# Designing an antibody Fv against a lipocalin-like protein

The target is a lipocalin-like domain-containing protein from Hymenobacteraceae.

Target sequence: MKNLSLLCLFAVALMAAKCGSGPNFPKEVYGKTWLYSYEEDSADVRTYRPNTFDFPASRGRTGFMIKEDGTFINYAIAPTDGLEEQPGKWTAQSKNVITVELEGAPGKLHTIEVLSGTPTVLKIKRKSSEDQ

Starting Fv, numbered sequentially along each chain: VH: DVQLQESGPSLVKPSQTLSLTCSVTGDFDFDDFWSWIRKFPGNRLEYMGFVTSSGVTDYNPSLKSRISITRDTSKNQYYLDLNSVTTEDTATYYCANDFTGYWGQGTLVTVSA VL: DIVLTQSPATLSVTPGNSVSLSCRASQSVSMYLHWYQQKSHESPRLLIKYTSKLESGIPSRFSGSGSGTDFTLSINSVETEDFGMYFCQQSSSFPLTFGGGTKLEIK

Computed backbone of the complex, before any changes:
């Protein structure tokens, strides 16, 4: 009957979601608020530090959080020196690359390539791709 | 690499609004700071303000309520509106990325009756 | 606003000699001092960021030093392509501000 077909589709979708679709990031990458340490950049490599890092006096740093469940949070600078959270989602593009889409900018994709990650430093390449 | 190009009128009459467009192409960061900077006769540079791709803005207090910087992320375009211009607003106007230090070519805007 | 004072206003040099350009801030900008070059009919080009970090593609004869309020851009063995305007810029405090510039010209 049709109920059995729905169960099979549901089971296949769950198995597909579990079947190694995530990137191969170090576990330290997930669940942290990474803030832009622009002073440590080199060439096209961007350096991020956890929000617990002893940053030099500065106002509002952009950043992000990558969650294992596919959630992405972008942190933008607010005019009042605070951070504004901008929720979105990510999907794996390859072992070390994710594609990010923010709820407030549907269709506007960018990629994050994780080059290295430790408990205290994250180095990435971050490109805003056109839709082509 | 990112490329920026300014466009708009080269002549504006006093009391009008100066409107310029910055077109961005190439590879760029997702939520970077897109700014407007002007160079007066005599080589004085003034930072006017910025907008991020997400729409966050801040403006030089010297320009107060005369300035508006906006964006259209679907076109990768950033806009400057400067209201109630006078001859003292005659300058070369640049858009720039604050982190990469890439500037557009600049566009000279003359304010004259 | 943080005032950046550049000196000298004009610096004449024979190619092959070395020069130093000064930028002084009215208050500490920590390491958040950057150097731009602007040649005639061109847009500014970033040379040095965060006091001493050389931008990719900029010749190693350019270097930056200083901290707090006193900063120096050095050009070792000036080449003919180096003539033009040099601006310092601070990013410690909003609004961002620029120095008045130093014109580097052939002696």
């Amino acid at each position: 009957m049709k109920n059995l077909s729905l169960l099979c589709l549901f089971a296949v979708a769950l198995m597909a979601a579990k079947c190694g679709s995530g990137p191969n990031f170090p576990k330290e990458v997930y669940g942290k608020t990474w803030l832009y340490s622009y002073e440590e950049d080199s060439a096209d490599v961007r350096t991020y530090r956890p929000n617990t890092f002893d940053f030099p006096a500065s106002r509002g740093r952009t950043g992000f959080m990558i969650k294992e469940d596919g959630t992405f949070i972008n942190y933008a600078i607010a005019p009042t020196d605070g951070l504004e959270e901008q929720p979105g989602k990510w999907t794996a593009q390859s072992k070390n690359v994710i594609t990010v889409e923010l709820e407030g900018a549907p269709g506007k994709l960018h990629t994050i390539e994780v080059l290295s990650g430790t408990p205290t430093v994250l180095k990435i390449k971050r490109k805003s791709s056109e839709d082509q | 690499d990112v490329q920026l190009q300014e466009s708009g009128p080269s002549l504006v009459k006093p009391s009008q609004t100066l409107s310029l467009t910055c077109s961005v192409t190439g590879d760029f960061d997702f939520d970077d700071f897109w700014s407007w900077i002007r160079k007066f006769p005599g080589n004085r540079l003034e930072y006017m303000g910025f907008v991020t791709s997400s729409g966050v803005t801040d403006y030089n207090p010297s320009l107060k309520s005369r300035i508006s910087i906006t964006r259209d992320t679907s076109k990768n375009q950033y806009y400057l509106d400067l209201n109630s211009v006078t001859t003292e607003d005659t300058a070369t106007y640049y858009c720039a990325n604050d982190f990469t230090g890439y500037w557009g070519q600049g566009t000279l805007v003359t304010v004259s009756a | 606003d943080i005032v950046l004072t550049q000196s000298p206003a004009t610096l004449s040099v024979t190619p092959g000699n070395s020069v130093s350009l000064s930028c002084r801030a009215s208050q500490s900008v920590s390491m958040y001092l950057h150097w731009y070059q602007q040649k005639s009919h061109e847009s500014p080009r970033l040379l040095i960021k965060y006091t001493s970090k050389l931008e990719s593609g900029i010749p190693s004869r350019f270097s930056g030093s200083g901290s707090g309020t006193d900063f120096t851009l050095s050009i070792n063995s000036v080449e003919t392509e180096d003539f033009g305007m040099y601006f310092c810029q601070q990013s410690s405090s909003f609004p961002l501000t620029f120095g008045g510039g130093t014109k580097l010209e052939i002696k």

All structures and binding effects here are computed predictions, not measurements.

## CDR-H3 and the CDR1 loops

Does heavy F99->L weaken binding?

Prediction: No, it strengthens it. In CDR-H3, leucine lies against target Y36 and Y38 just as phenylalanine does, so this patch seems not to need an aromatic partner. Elsewhere, heavy D29 loses its salt bridge to target R46, and the contacts leave the gain unexplained. L99 joins the parent sequence, the best design so far and the basis for the next variant.

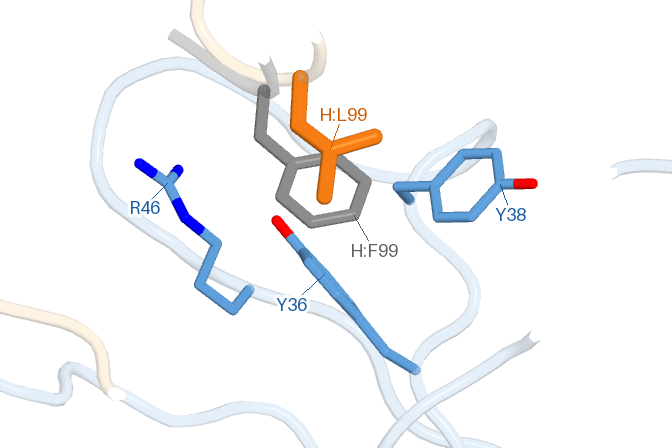
Heavy F99->L with target Y36, Y38 and R46, showing the old side chain in gray, the new in orange and target residues in blue. Only one of the repeated predictions is pictured each time, with dashes for its possible hydrogen bonds; the text goes by what most predictions agree on, which may be fewer bonds.

Do heavy F33->N and D98->E together affect binding?

Prediction: They seem to: binding weakens sharply. F33 in CDR-H1 rests against target R59 and I77, while D98 in CDR-H3 forms a salt bridge with that arginine. Neither replacement holds a contact, and the binder shifts. Glutamate keeps the charge, so side-chain length may matter, but either mutation could be responsible.

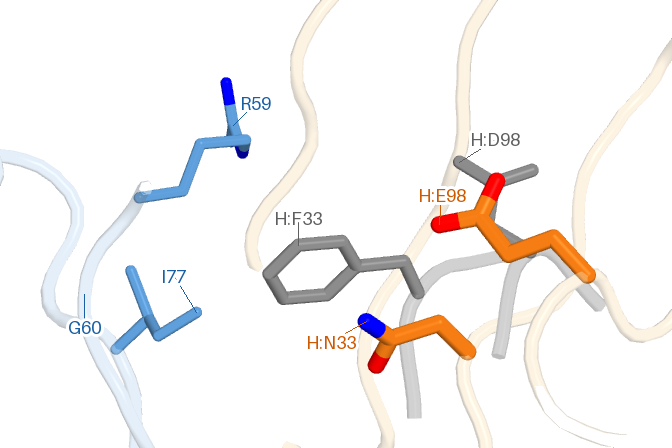
Heavy F33->N and D98->E with target R59, G60 and I77.

Would light Y32->L make the binder better?

Prediction: Probably not; it looks much worse. This CDR-L1 tyrosine both touches target E39 and hydrogen-bonds to it. With leucine, no reliable binding arrangement emerges, plausibly because a hydrocarbon side chain offers the acid no hydrogen bond.

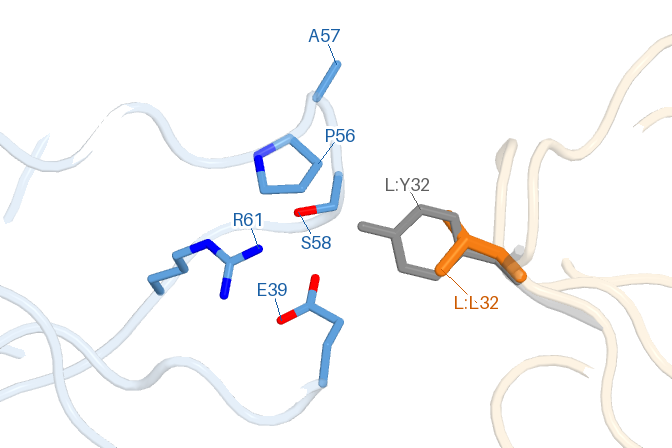
Light Y32->L, overlaid on the parent's pose, with target E39, S58 and R61.

## CDR-H1 and the surrounding loops

Up, down or flat: how does the variant with heavy D27->H and S54->V affect binding?

Prediction: Down. D27 in CDR-H1 only grazes target S128, and histidine finds no lasting partner. In CDR-H2, valine trades the serine's hydrogen bond to the backbone of target I77 for contact with target Q86. Heavy N76 also loses its hydrogen bond to target K108. The missing bonds may explain the drop, though the two mutations cannot be separated.

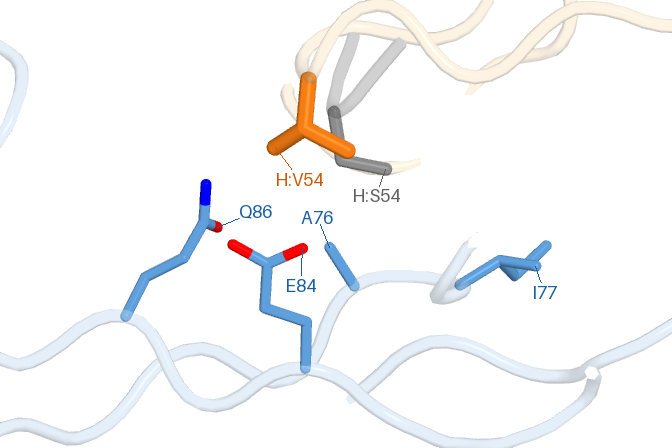
Heavy S54->V with target A76, I77, E84 and Q86.

What does heavy F33->Y do to affinity for the target?

Prediction: It raises it. The ring stays against target R59, and although contact with target I77 lapses in this model, a hydrogen bond forms to the backbone of target G60. The added hydroxyl probably anchors the ring to this target loop. Y33 joins the parent sequence.

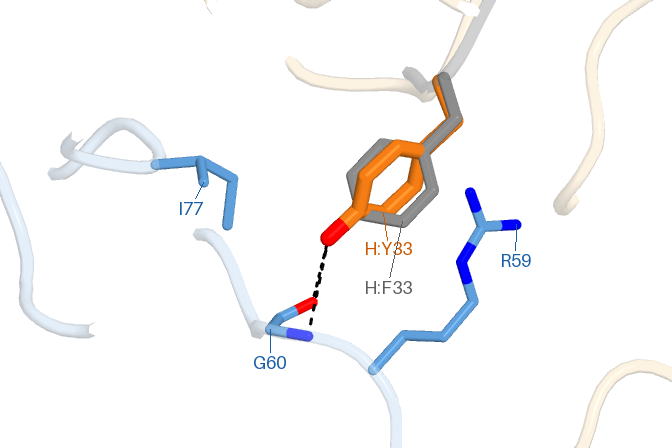
Heavy F33->Y with target R59, G60 and I77.

Do heavy D31->E and T100->A together weaken binding?

Prediction: Yes, considerably. D31 in CDR-H1 sits against target T62, whereas the longer glutamate makes a salt bridge with target R46. In CDR-H3, alanine gives up the threonine's faint contact with that arginine. The binder moves, parting heavy D27, V56 and L99 from target K127, A78 and Y36, respectively. One new salt bridge apparently cannot offset those losses, whichever mutation causes them.

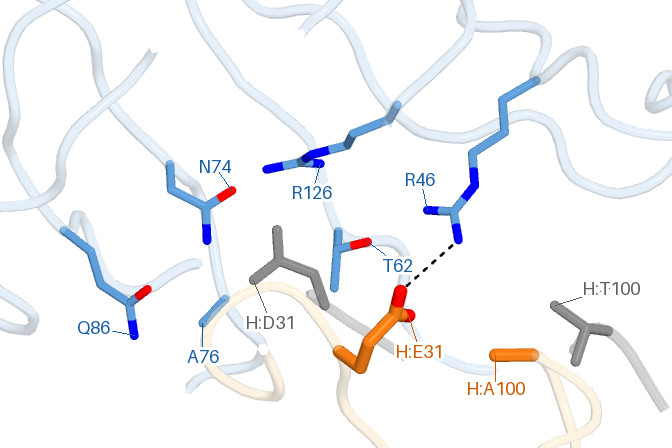
Heavy D31->E and T100->A with target R46, T62 and N74.

Do heavy F28->Y and light S91->R together affect binding?

Prediction: They seem to: binding falls steeply. Heavy F28 in CDR-H1 only brushes target R126 and S128, as light S91 in CDR-L3 does target R59. The variant has no dependable pose. Placing one arginine near another could cause repulsion, but neither mutation is tested alone.

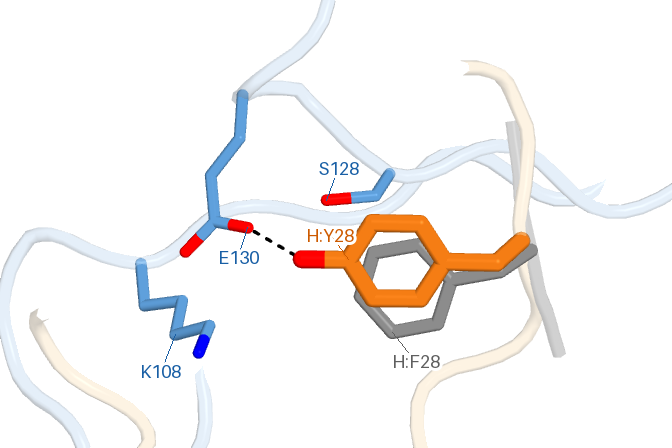
Heavy F28->Y with target K108, S128 and E130.

## CDR-L3 and the edge of CDR-H1

Would light S91->D make the binder better?

Prediction: Probably not; it looks about the same. Aspartate has the charge to complement target R59, yet it stays as marginal a contact as serine. Elsewhere, heavy G26 gains a backbone hydrogen bond to target E130, while heavy D27 leaves target K127. The parent sequence keeps light S91.

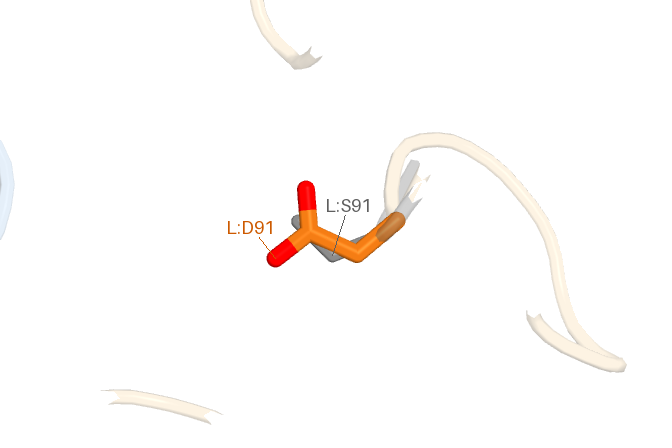
Light S91->D, with no target residue close enough to be drawn.

Up, down or flat: how does the variant with light S91->D and L96->F affect binding?

Prediction: Up. D91 now lies against target R59 and forms a salt bridge with it, while F96, also in CDR-L3, takes over the leucine's contact with that arginine. Heavy D29, F30 and D31 gain contacts too, with target R126, V100 and the I77 backbone, respectively.

Since the aspartate alone changes little, the ring may help hold the arginine within its reach. F96 is not tested without D91. Both enter the parent sequence.

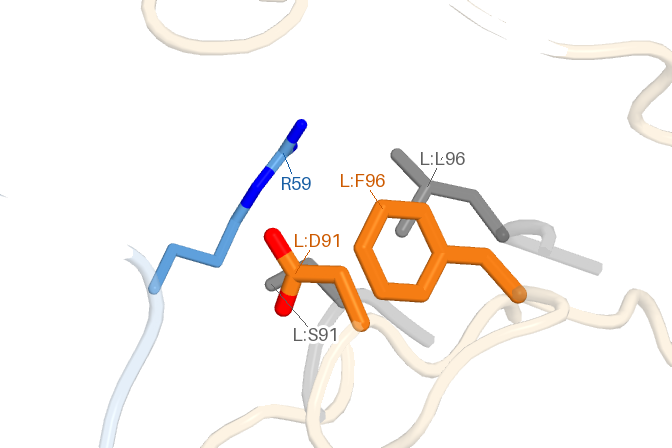
Light S91->D and L96->F with target R59.

What does heavy G26->A do to affinity for the target?

Prediction: It lowers it. This CDR-H1 glycine skims target S128 and D131, while alanine makes no stable contact. Heavy D31 gains partners in target Y36, R46 and Y48, but heavy D29 loses its salt bridge to target R126 and heavy F30 leaves target V100. Glycine may permit a loop shape that alanine disfavors.

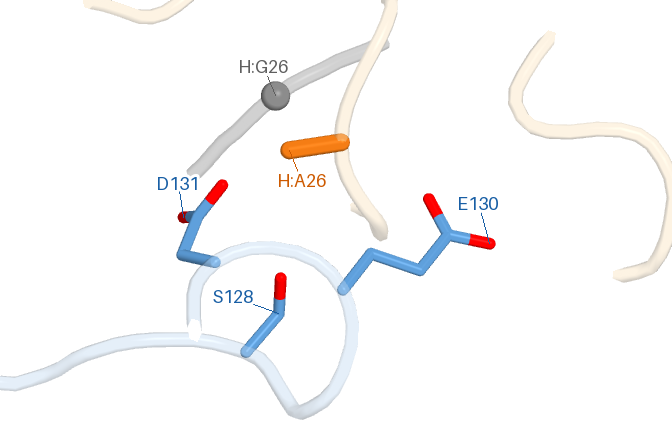
Heavy G26->A with target S128, E130 and D131.

## The acidic residues of the CDR3 loops

Does light D91->T weaken binding?

Prediction: Yes, it does. Uncharged threonine loses both the salt bridge and the close contact with target R59, and heavy D98 no longer nestles against that arginine. This suggests that the acid at light 91 contributes once light F96 is present.

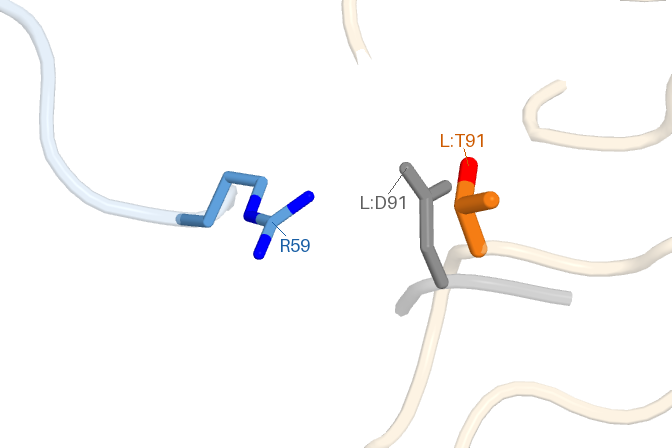
Light D91->T with target R59.

Do heavy D98->N and light D91->A together affect binding?

Prediction: They seem to: binding weakens greatly. Both aspartates form salt bridges with target R59, and without them no convincing complex is modelled. Asparagine keeps roughly the shape of aspartate, so lost charge is a likely cause, though each mutation's share is unknown.

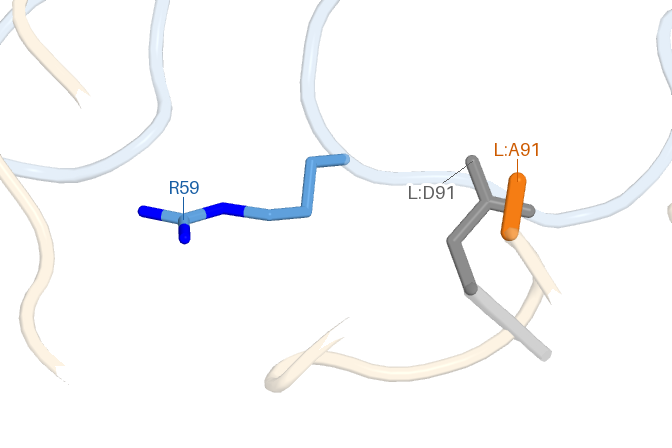
Light D91->A with target R59.

Would heavy D98->Q make the binder better?

Prediction: Probably not; it looks far worse. Longer and neutral, glutamine loses hold of target R59. Light Y32 gains a hydrogen bond to target R61, but heavy D27 loses its bond to the target S128 backbone and heavy D29 leaves target R126. The acid at light 91 evidently cannot compensate.

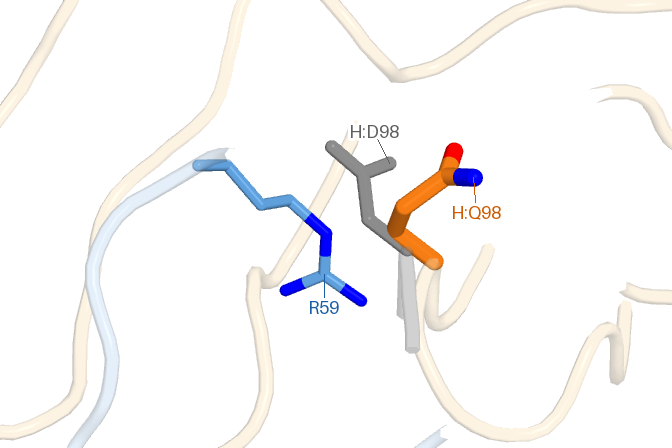
Heavy D98->Q with target R59.

## CDR-H2

Up, down or flat: how does the heavy S54->K variant affect binding?

Prediction: Down. Lysine touches target A76 and forms a salt bridge with target E84, at the expense of the serine's hydrogen bond to the target I77 backbone. Heavy D29 also loses target R126, and heavy F30 loses target N74. The short polar link seems to seat the binder better than the long charged one.

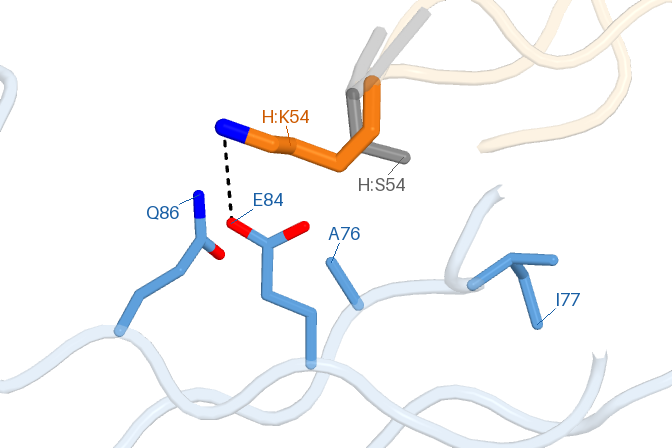
Heavy S54->K with target A76, I77, E84 and Q86.

What does heavy S54->I do to affinity for the target?

Prediction: It lowers it substantially. Isoleucine touches target Y75, A76, E84, E85 and Q86, but loses the hydrogen bond to the target I77 backbone. The binder shifts, and heavy D27 and D29 come away from target K127, S128 and R126. As with valine and lysine, a larger side chain without the hydroxyl appears to fit poorly, despite its new contacts.

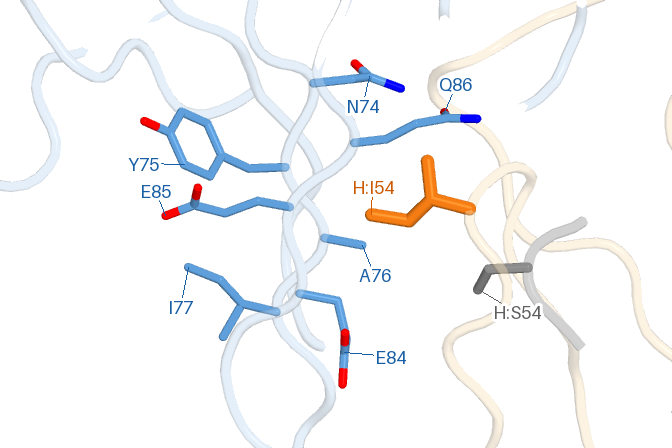
Heavy S54->I with target Y75, A76, I77, E84, E85 and Q86.

## CDR-H3 and CDR-L2

Does heavy D98->W weaken binding?

Prediction: Yes, severely. Tryptophan can stack on arginine, but here it keeps no contact in place of the salt bridge to target R59. The binder repositions: light Y32 and K53 gain contacts, while heavy F30 leaves target V100 and heavy D31 leaves target T62 and A76. Every variant that replaces heavy D98 fares far worse, suggesting that both its charge and its small size matter.

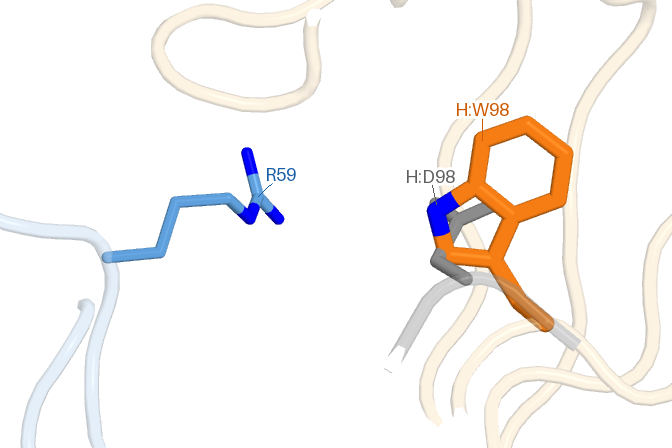
Heavy D98->W with target R59.

Does light Y50->R affect binding?

Prediction: It seems to: binding drops sharply. This CDR-L2 tyrosine lies against target Y38 and E39. Arginine could in principle pair with the glutamate, yet the variant yields no trustworthy pose. The ring's fit probably matters more than a complementary charge.

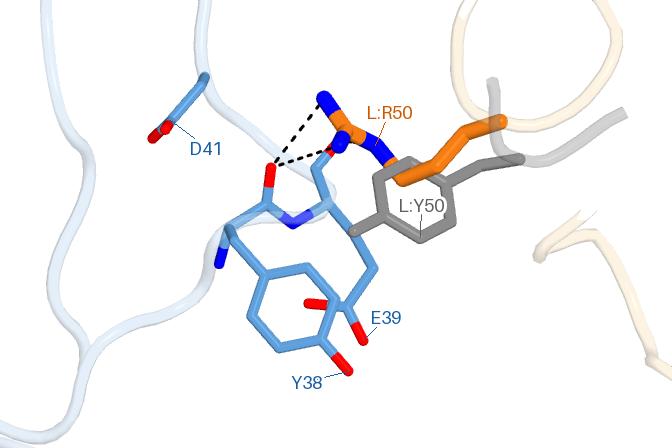
Light Y50->R with target Y38, E39 and D41.

## The whole interface

The best design combines heavy F33->Y and F99->L with light S91->D and L96->F. It is predicted to bind far better than the starting Fv, with a confidently modelled interface.

Final sequence: VH: DVQLQESGPSLVKPSQTLSLTCSVTGDFDFDDYWSWIRKFPGNRLEYMGFVTSSGVTDYNPSLKSRISITRDTSKNQYYLDLNSVTTEDTATYYCANDLTGYWGQGTLVTVSA VL: DIVLTQSPATLSVTPGNSVSLSCRASQSVSMYLHWYQQKSHESPRLLIKYTSKLESGIPSRFSGSGSGTDFTLSINSVETEDFGMYFCQQDSSFPFTFGGGTKLEIK

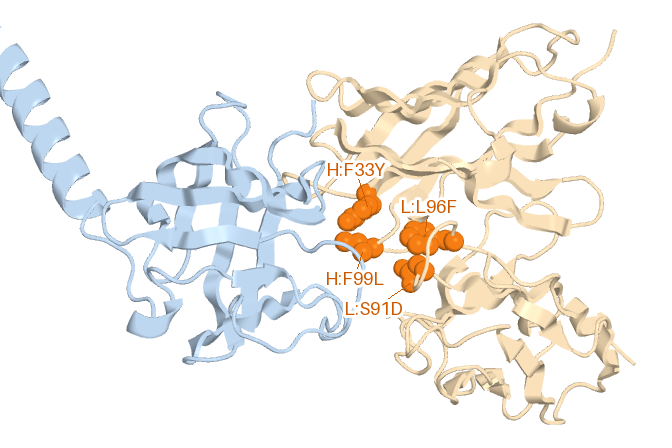
The final complex, with the target in pale blue, the binder in pale orange and side chains that differ from the start as orange spheres.

What does this target want from a binder?

Above all, the predictions favor surrounding target R59 with short acids and aromatic rings: aspartates at heavy 98 and light 91, phenylalanine at light 96, and tyrosine at heavy 33, which also bonds to the target G60 backbone. Around target Y36, Y38 and E39, they favor leucine over phenylalanine at heavy 99 and tyrosines at light 32 and 50. Heavy 54 is best left as serine, bonded to the target I77 backbone, and heavy 26 as glycine.

The final model also pairs heavy D29 with target R46 and R126, sets heavy F30 against target V100, L102 and H110, and lays heavy V56 along target I77, A78 and P79. No variant tests those binder positions.

The predictions argue against removing the acids around target R59, replacing light Y32 or Y50, or enlarging heavy 54. A new salt bridge or extra contact tends not to help when established ones are lost along the way.